Side-chain preferences of a minibinder against a Flavobacterium PAS domain-containing protein

The site on this target, a PAS domain-containing protein from Flavobacterium, posed a mixed chemical problem: a binder had to cover aromatic and aliphatic side chains while accommodating the lysines and arginine around them. The starting design was an 83-residue minibinder that laid two helices across this surface. All structures and outcomes were computed predictions rather than measurements.

Target sequence: MDEFSGYFSDSDDSMESDDHTSLIKEEYFSKLIEFIPAAIYTCDSKGIITYYNRAATTFWSTKPEIGKDFYYKGLKTYTTDGILLPMNETPMAKVLKHARVFTDDLIIENTQGMRFCITSRPKPIFNTLGKLIGALNLCIDVSKYYKKDSN

Starting binder sequence: SEEEEEEIEELIEEAEEEIETLRETKAQVDELFEEFAKNNDDPELVAEIKQNVDFVKGLLEEIMEPLTEIIERLEEELEELEQ

Predicted structure:
């Protein structure tokens, strides 16, 4: 069977009964994640998006394509002092490189020029053998608490 | 100035309201799990769903952390202005 034409489309009908239990778990988890009033997305170990909740789409201004788009698609990132932050120095990049938690505040700018001050809390995802297989990023928009005009 | 004090007080109130909403969301997540557990006899499945519930509740708590830090900072700023 696995001459493997590359990919199979996900099909619920192709799963066995144990896989029916897995679908219940996956569906329930997806519903729980949508309760969170913060942007959440996951990516694989290369940084390609594998999942996102609705809140995350606000930062990209367009919906990224799962399995193809990198988490940083169309974004510029800056330190909170306004200095351009290279992609390999973001908290998510550090998590993917070092396989441990990194947290920082940063400014992201989307393709429409909108800026958000966020607290980024990415976490590594490991398989049962302890191998890094991706990361989950929790992004908390704190912009309104840091809108200081010059006094 | 009193204008600056009022702005800070409003931000503190907004952050406190966000935290309270997050606590309510945690309670809603617990209610959803209790309903799931009541309607399912598979203890292994229920335990696995409980792990997902606990993970989501942990994420809600993580959102509260920067809000708490923001409140503490704003309260210090307010106290300095009131001197």
């Amino acid at each position: 069977m696995d001459e493997f034409s590359g990919y199979f489309s996900d099909s619920d009908d192709s799963m066995e009964s144990d896989d029916h239990t897995s679908l219940i778990k996956e569906e329930y988890f997806s519903k729980l994640i949508e309760f969170i009033p913060a942007a959440i997305y996951t990516c694989d170990s290369k940084g390609i998006i594998t999942y996102y909740n609705r809140a995350a789409t606000t930062f990209w201004s367009t919906k990224p394509e799962i399995g193809k788009d990198f988490y940083y698609k169309g974004l510029k990132t800056y330190t909170t002092d306004g200095i351009l932050l290279p992609m390999n120095e973001t908290p998510m990049a550090k998590v993917l490189k070092h396989a441990r938690v990194f947290t920082d505040d940063l400014i992201i700018e989307n393709t429409q020029g909108m800026r958000f001050c966020i607290t980024s809390r990415p976490k590594p995802i490991f398989n049962t053998l302890g191998k890094l297989i991706g990361a989950l990023n929790l992004c908390i928009d704190v912009s309104k608490y840091y809108k200081k005009d010059s006094n | 100035s009193e204008e600056e004090e009022e702005e800070i007080e409003e931000l503190i109130e907004e952050a406190e309201e966000e935290i309270e909403t997050l606590r309510e969301t945690k309670a809603q997540v617990d209610e959803l799990f209790e309903e799931f557990a009541k309607n399912n006899d598979d203890p292994e499945l229920v335990a696995e769903i409980k792990q997902n519930v606990d993970f989501v509740k942990g994420l809600l708590e993580e959102i509260m952390e920067p809000l708490t830090e923001i409140i503490e900072r704003l309260e210090e700023e307010l106290e300095e202005l009131e001197q």

Each variant was made from the running best, initially the starting design, and compared with it. All mutations were in the binder and were carried forward only where stated.

1. The p.Glu18Val + p.Phe36Trp variant was predicted to bind the target worse. Binder Glu18 had formed a salt bridge with target Lys144 and a hydrogen bond with target Tyr145, whereas the short, nonpolar valine made no lasting contact. Binder Trp36 lay against target Ile24 and Tyr28 as phenylalanine had, adding bulk without new partners. Either mutation could have caused the loss.

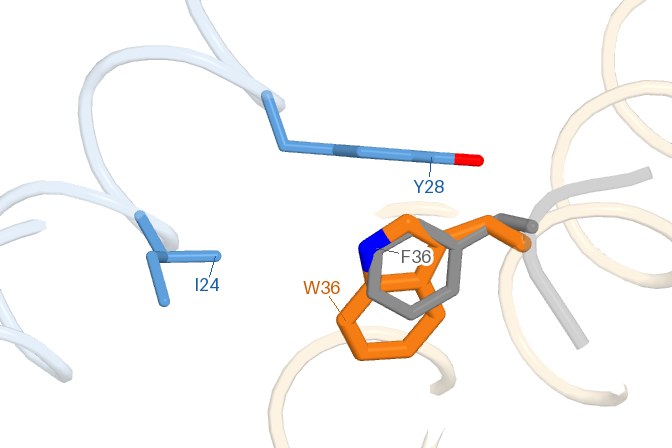
The p.Phe36Trp site, with the old side chain gray, the new one orange, and target Ile24 and Tyr28 blue. In every panel, a dashed line is a polar contact in that particular model; some don't hold up in repeat predictions, and the text doesn't count them.

2. With p.Leu11Ala + p.Glu48Asp + p.Glu62Asp applied, binding was expected to weaken. Binder Ala11 only grazed target Tyr145, which leucine had covered, while binder Asp48 preserved the salt bridge to target Lys25. Binder Asp62, a methylene shorter than glutamate, still paired with target Lys123 but lost target Arg121 and Leu138. Reduced reach at binder position 11 or 62 was a plausible cause.

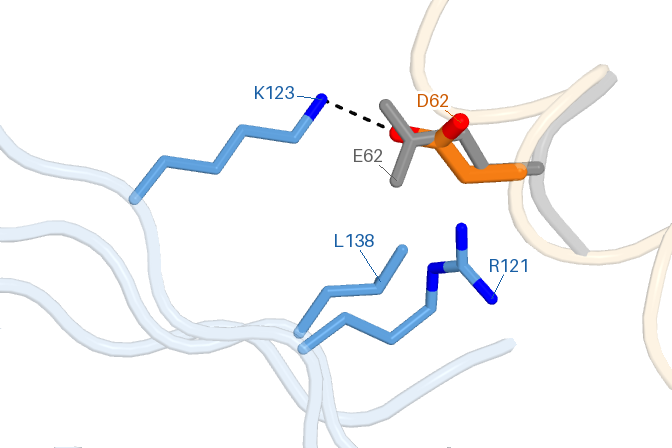
The p.Glu62Asp mutation beside target Arg121, Lys123 and Leu138.

3. Predicted binding of the p.Glu5Ile + p.Ile49Val + p.Val53Ala variant was essentially unchanged. Binder position 5 stayed off the interface. Binder Val49 kept target Tyr28 but lost target Lys25, and binder Ala53 settled against target Leu32, which valine had only brushed. This region appeared to tolerate smaller nonpolar side chains.

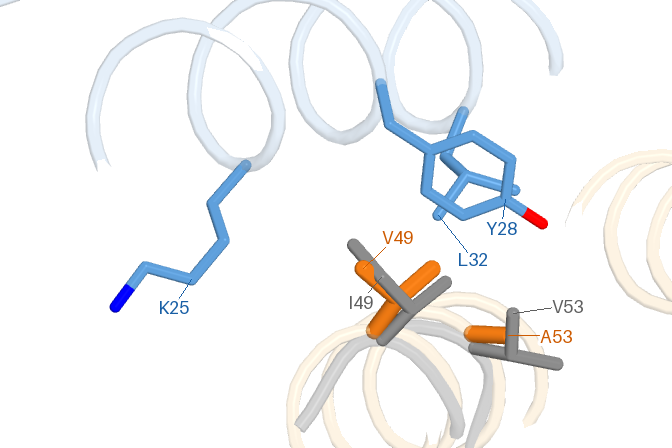
The p.Ile49Val + p.Val53Ala pair with target Lys25, Tyr28 and Leu32.

4. The p.Leu11Arg + p.Glu62Tyr variant bound worse in the prediction. Binder Arg11 maintained packing against target Tyr145. Binder Tyr62 lay against target Arg121, Lys123 and Leu138 and hydrogen-bonded to the backbone of that arginine, but its neutral ring could not reproduce the glutamate's salt bridges. Lost charge pairing may have outweighed the new contacts, although binder Ala15 and Arg73 also lost hydrogen bonds to target Tyr145.

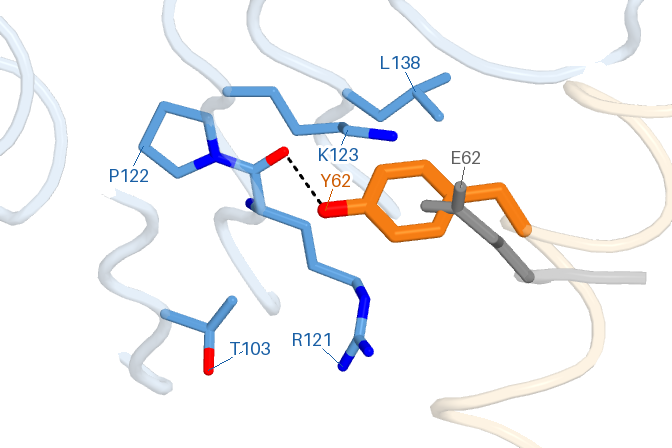
The p.Glu62Tyr mutation among target Arg121, Pro122, Lys123 and Leu138.

5. When p.Glu18Trp + p.Asn52Met + p.Ile63Gln was applied, modelled binding stayed about the same. Binder Trp18 exchanged polar bonds to target Lys144 and Tyr145 for packing against target Pro37 and Ile140. Binder Met52 kept target Phe29 and also reached target Phe4, Tyr7, Lys25, Tyr28 and Leu32. Binder Gln63 lost target Ala38 but hydrogen-bonded to target Thr119. Gains and losses may have cancelled.

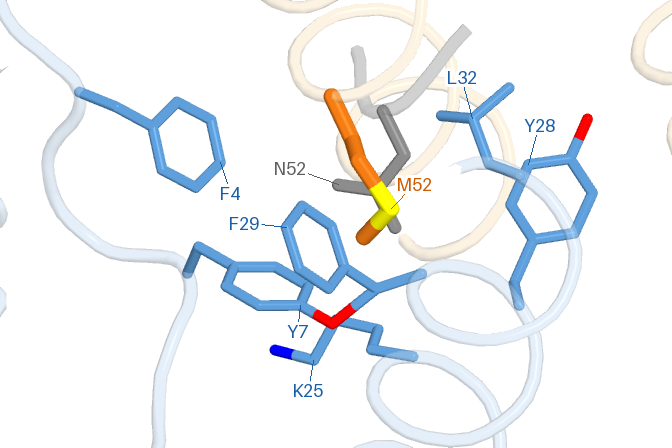
The p.Asn52Met mutation with target Phe4, Tyr7, Lys25, Tyr28, Phe29 and Leu32.

6. In computed binding, the p.Phe55Leu + p.Leu60Ile variant roughly matched the running best. Binder Leu55 retained target Phe29 and traded target Leu136 for Phe8, while binder Ile60 met target Ile36 as leucine had. Both mutations preserved hydrophobic character, which probably explained the tolerance.

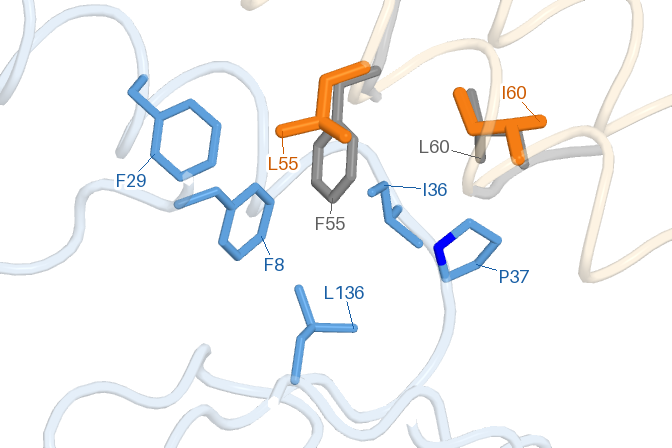
The p.Phe55Leu + p.Leu60Ile pair near target Phe8, Phe29, Ile36 and Leu136.

7. The p.Leu32Phe + p.Glu48Phe variant was predicted to bind better and became the running best, carrying both mutations forward. Binder Leu32 had touched target Phe35 and made a backbone hydrogen bond to target Tyr28. Phenylalanine lost that bond but spread across target Tyr28, Lys31, Leu32 and Phe35. Binder Phe48 stayed against target Lys25 without the former salt bridge. A broad ring at binder position 32 plausibly suited this largely hydrophobic helix face, though neither mutation was tested alone.

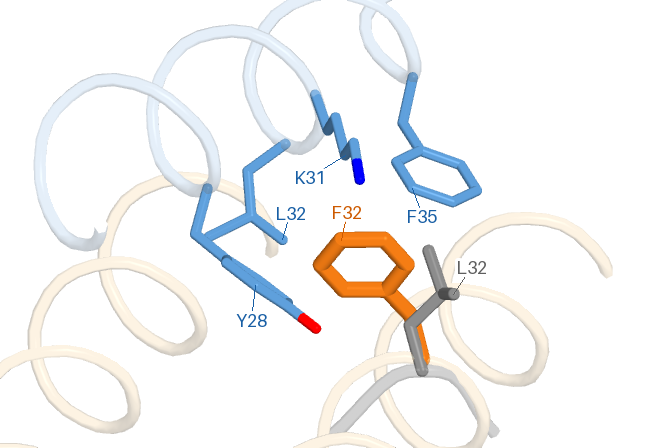
The p.Leu32Phe mutation with target Tyr28, Lys31, Leu32 and Phe35.

8. Applying p.Glu14Leu + p.Glu18Asn + p.Phe48Leu weakened predicted binding. The replaced glutamates had each formed a salt bridge with target Lys144; binder Leu14 and Asn18 engaged only target Tyr145, by packing and hydrogen bonding respectively. Binder Leu48 scarcely reached target Lys25. Leaving target Lys144 without its acidic partners may have contributed, as may the looser packing.

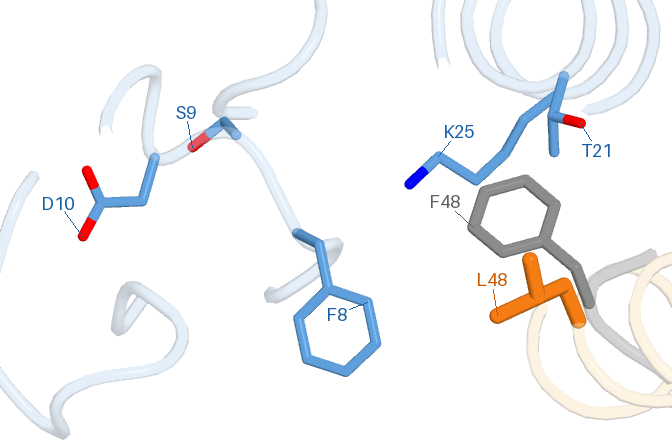
The p.Phe48Leu mutation near target Phe8, Thr21 and Lys25.

9. Modelled binding of the p.Leu22Met + p.Leu60Met + p.Ile63Asn variant was severely impaired. Binder Met22 and Met60 preserved contact with target Pro37 and Ile36, respectively. Binder Asn63 kept target Leu138 and Ile140 but lost target Pro37 and Ala38. A short amide, costly to bury without a hydrogen-bond partner, was a likely liability here; the longer glutamine in variant 5 had found such a partner.

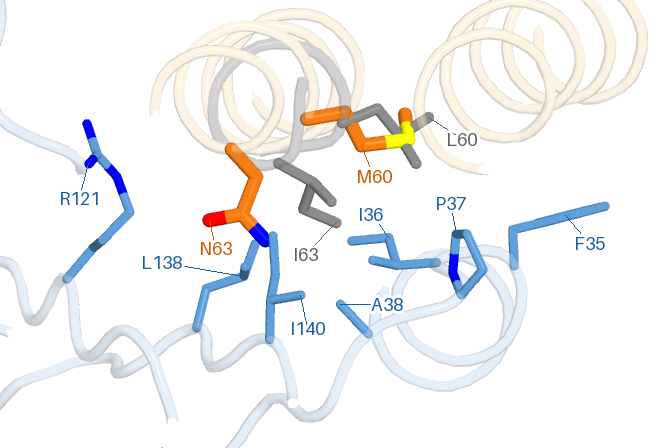
The p.Ile63Asn + p.Leu60Met pair among target Ile36, Pro37, Ala38, Leu138 and Ile140.

10. The p.Glu18Leu + p.Phe32Glu variant was predicted to bind far worse. Binder Leu18 left target Lys144 and Tyr145 for target Pro37. Binder Glu32 formed a salt bridge with target Lys31 but gave up the ring's packing across that helix. Because variant 5 had tolerated a similar shift at binder position 18, placing a charge on the hydrophobic face seemed the likelier cause.

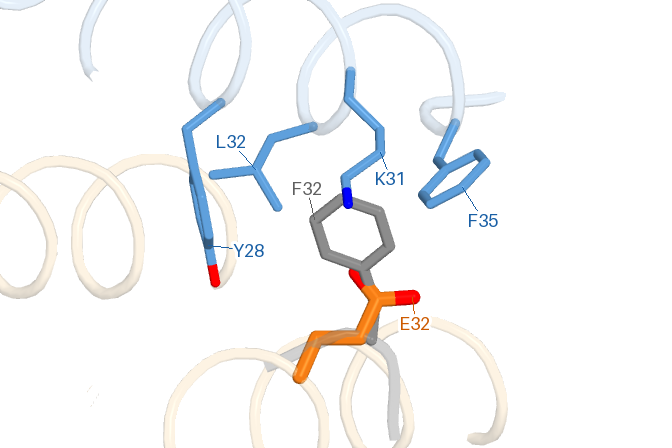
The p.Phe32Glu mutation beside target Tyr28, Lys31, Leu32 and Phe35.

11. With p.Val56Met + p.Glu62Lys + p.Ile63Trp applied, binding was expected to weaken sharply. Binder Met56 added contacts with target Phe29 and Ile33, while the bulky binder Trp63 lost target Pro37. Binder Lys62 hardly engaged target Arg121 and Lys123, the glutamate's former partners, and binder Glu65 also lost its salt bridge to that arginine. Charge repulsion and crowding were both plausible causes.

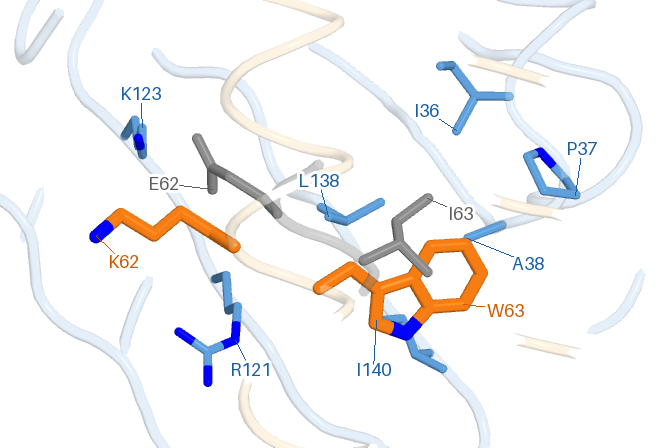
The p.Ile63Trp + p.Glu62Lys pair with target Pro37, Arg121, Lys123, Leu138 and Ile140.

12. Computed binding of the p.Val53Ser + p.Leu59Trp variant was impaired. Binder Ser53 largely gave up valine's contact with target Leu32. Binder Trp59 left target Ile36 for target Ile40, Lys123, Leu136, Asn137 and Leu138, and hydrogen-bonded to the backbone of target Arg121. Meanwhile, binder Glu62 lost its salt bridge to target Arg121 and its packing against target Leu138, suggesting that the indole gained surface at a neighbour's expense.

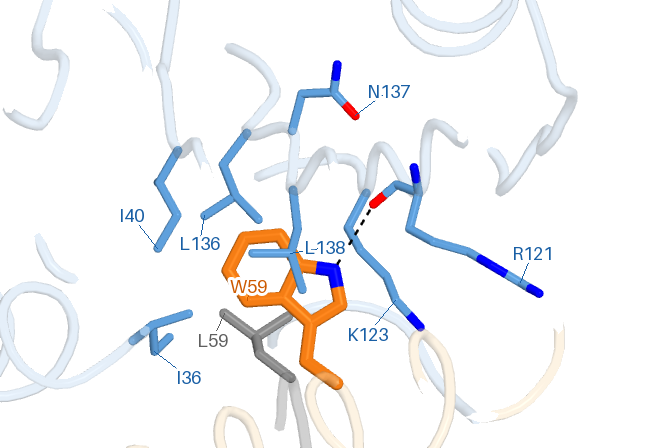
The p.Leu59Trp mutation among target Ile36, Ile40, Arg121, Lys123 and Leu138.

13. The p.Val29Trp + p.Asn52Tyr variant bound far worse in the prediction. Binder Trp29 kept target Phe35 and added target Leu32, while binder Tyr52 exchanged target Phe29 for target Tyr7, Tyr28 and Leu32. However, binder Thr25 lost target Phe35, and binder Phe32 lost target Lys31. Large rings converging on the same target leucine may have disturbed the existing fit.

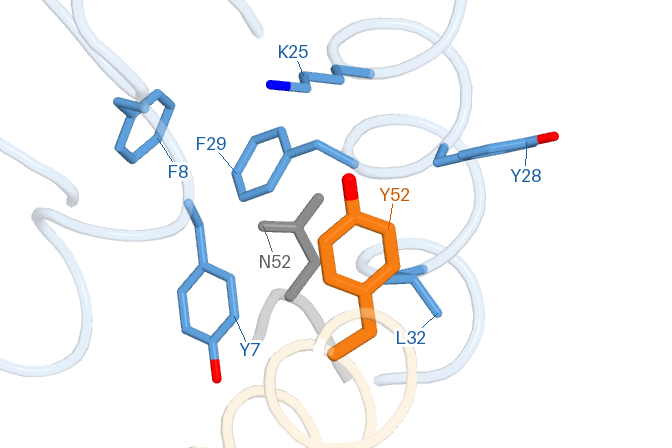
The p.Asn52Tyr mutation near target Tyr7, Tyr28, Phe29 and Leu32.

14. When p.Leu11Ile + p.Glu65Lys was applied, predicted binding changed little. Binder Ile11 kept target Tyr145 and added target Lys147, which also paired with binder Glu4. Binder Lys65 replaced a salt bridge to target Arg121 with a nearby like charge, and binder Glu18 lost its polar bonds. New contacts near the binder's amino terminus may have offset these losses.

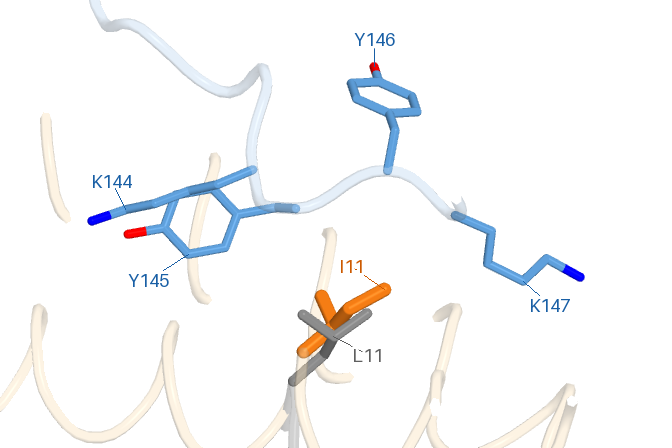
The p.Leu11Ile mutation beside target Lys144, Tyr145, Tyr146 and Lys147.

15. Modelled binding of the p.Asn52Tyr + p.Leu60Met variant was about the same. Binder Tyr52 retained target Phe29 and added target Tyr7 and Lys25, while binder Met60 only skimmed target Ile36. Tolerance of this pair suggested that the large losses in variants 9 and 13 had depended on the other mutations present.

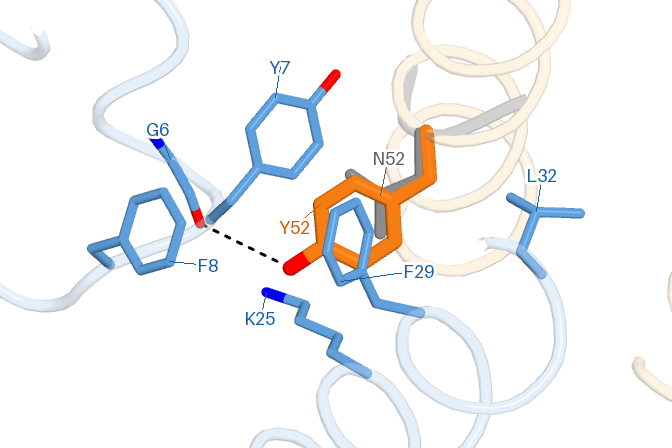
The p.Asn52Tyr mutation with target Tyr7, Lys25 and Phe29.

16. The p.Lys38Arg + p.Leu59Lys + p.Pro66Val variant was predicted to bind better, and all three mutations passed into the running best. Binder position 38 remained off the interface. Binder Lys59 kept target Ile36 but lay near the like charge of target Lys123, and binder Val66 touched target Thr119 and Ile140 as proline had. The contacts did not explain the gain. Removing a proline, which cannot donate a backbone hydrogen bond, may have regularized the binder's second helix, but this mutation was not isolated.

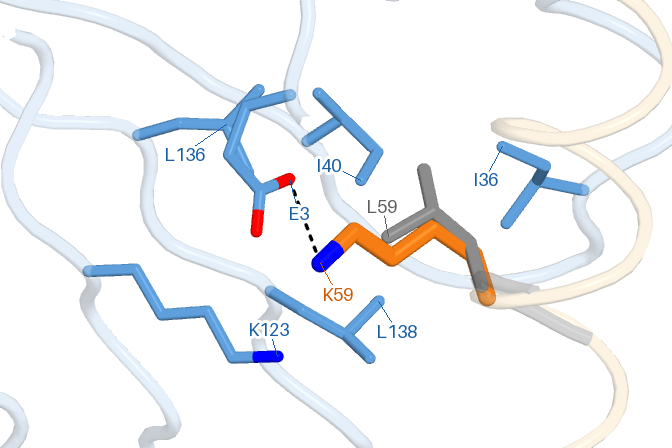
The p.Leu59Lys mutation among target Ile36, Lys123, Leu136 and Leu138.

17. With p.Glu14His + p.Leu45Gln + p.Phe48Ser applied, binding was expected to remain similar. Binder His14 touched target Lys144, but the salt bridges to that lysine disappeared. Binder Gln45 and Ser48 made only glancing contacts where leucine and phenylalanine had together covered target Tyr7, Ile24 and Lys25. These interactions appeared dispensable, pointing to binder Phe32 as the likelier source of the gain in variant 7.

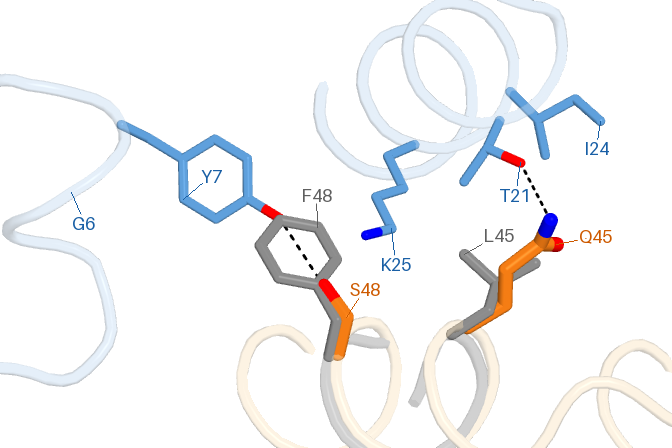
The p.Leu45Gln + p.Phe48Ser pair near target Tyr7, Thr21, Ile24 and Lys25.

18. The p.Glu18Val + p.Gln28Thr variant was computed to bind about as well as the running best. Binder Val18 again lost target Lys144 and Tyr145. Binder Thr28 packed against target Phe35, which glutamine had only grazed, perhaps compensating as binder Phe32 lost target Lys31 and Phe35. The result cast suspicion on p.Phe36Trp in variant 1, although the backgrounds differed.

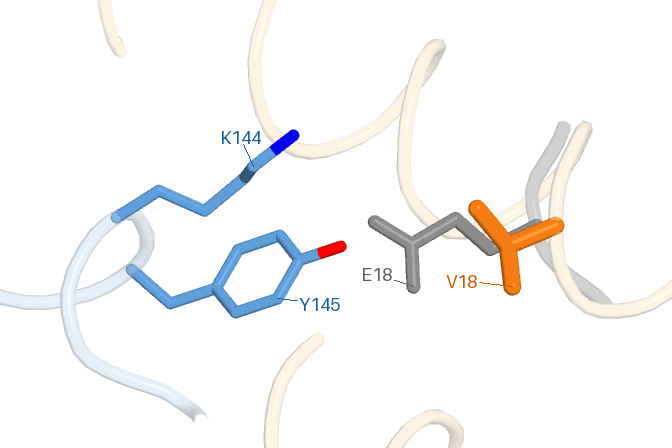
The p.Glu18Val mutation beside target Lys144 and Tyr145.

The overall best was variant 16, which carried p.Leu32Phe + p.Lys38Arg + p.Glu48Phe + p.Leu59Lys + p.Pro66Val. It was predicted to bind far better than the starting design, and its interface was modelled with confidence.

Final binder sequence: SEEEEEEIEELIEEAEEEIETLRETKAQVDEFFEEFARNNDDPELVAFIKQNVDFVKGKLEEIMEVLTEIIERLEEELEELEQ

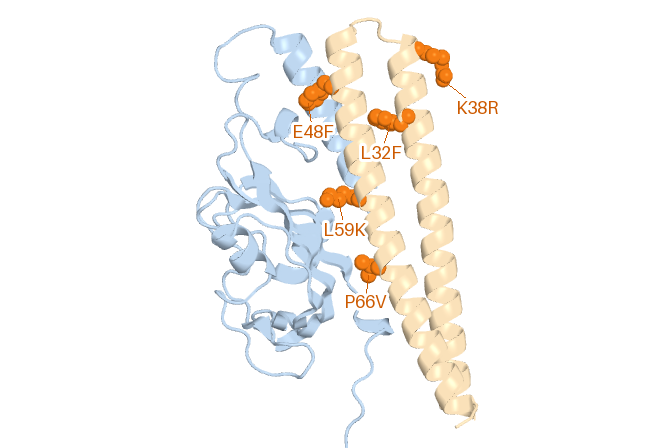
The final complex, with the target pale blue, the binder pale orange and side chains that differ from the start as orange spheres.

The predictions favored a hydrophobic core with an acidic neighbour. At binder position 32, they favored phenylalanine across target Tyr28, Lys31, Leu32 and Phe35. Compact aliphatic side chains continued the core: binder Val29 against target Phe35, binder Val56 against target Leu32 and Ile36, and binder Ile63 against target Pro37, Ala38 and Ile140. Binder Glu62 appeared to supply the charge and reach suited to target Arg121 and Lys123, since every variant replacing it fared worse, though always alongside other mutations. Binder Val66 was favored over proline in combination with binder Arg38 and Lys59. Nonpolar binder Leu11, Ala15, Leu67 and Ile70 covered target Tyr145.

The predictions were more permissive at binder positions 14, 18, 45, 48, 52, 55, 60 and 65, each of which changed in some variant without net cost. They disfavored combinations that put an acid at binder position 32, asparagine at 63, a shorter, neutral or positive residue at 62, or tryptophan at 29, 36, 59 or 63. Larger side chains often reached more of the target without improving predicted binding, so preserving the contacts of neighbouring residues appeared to matter more than adding bulk.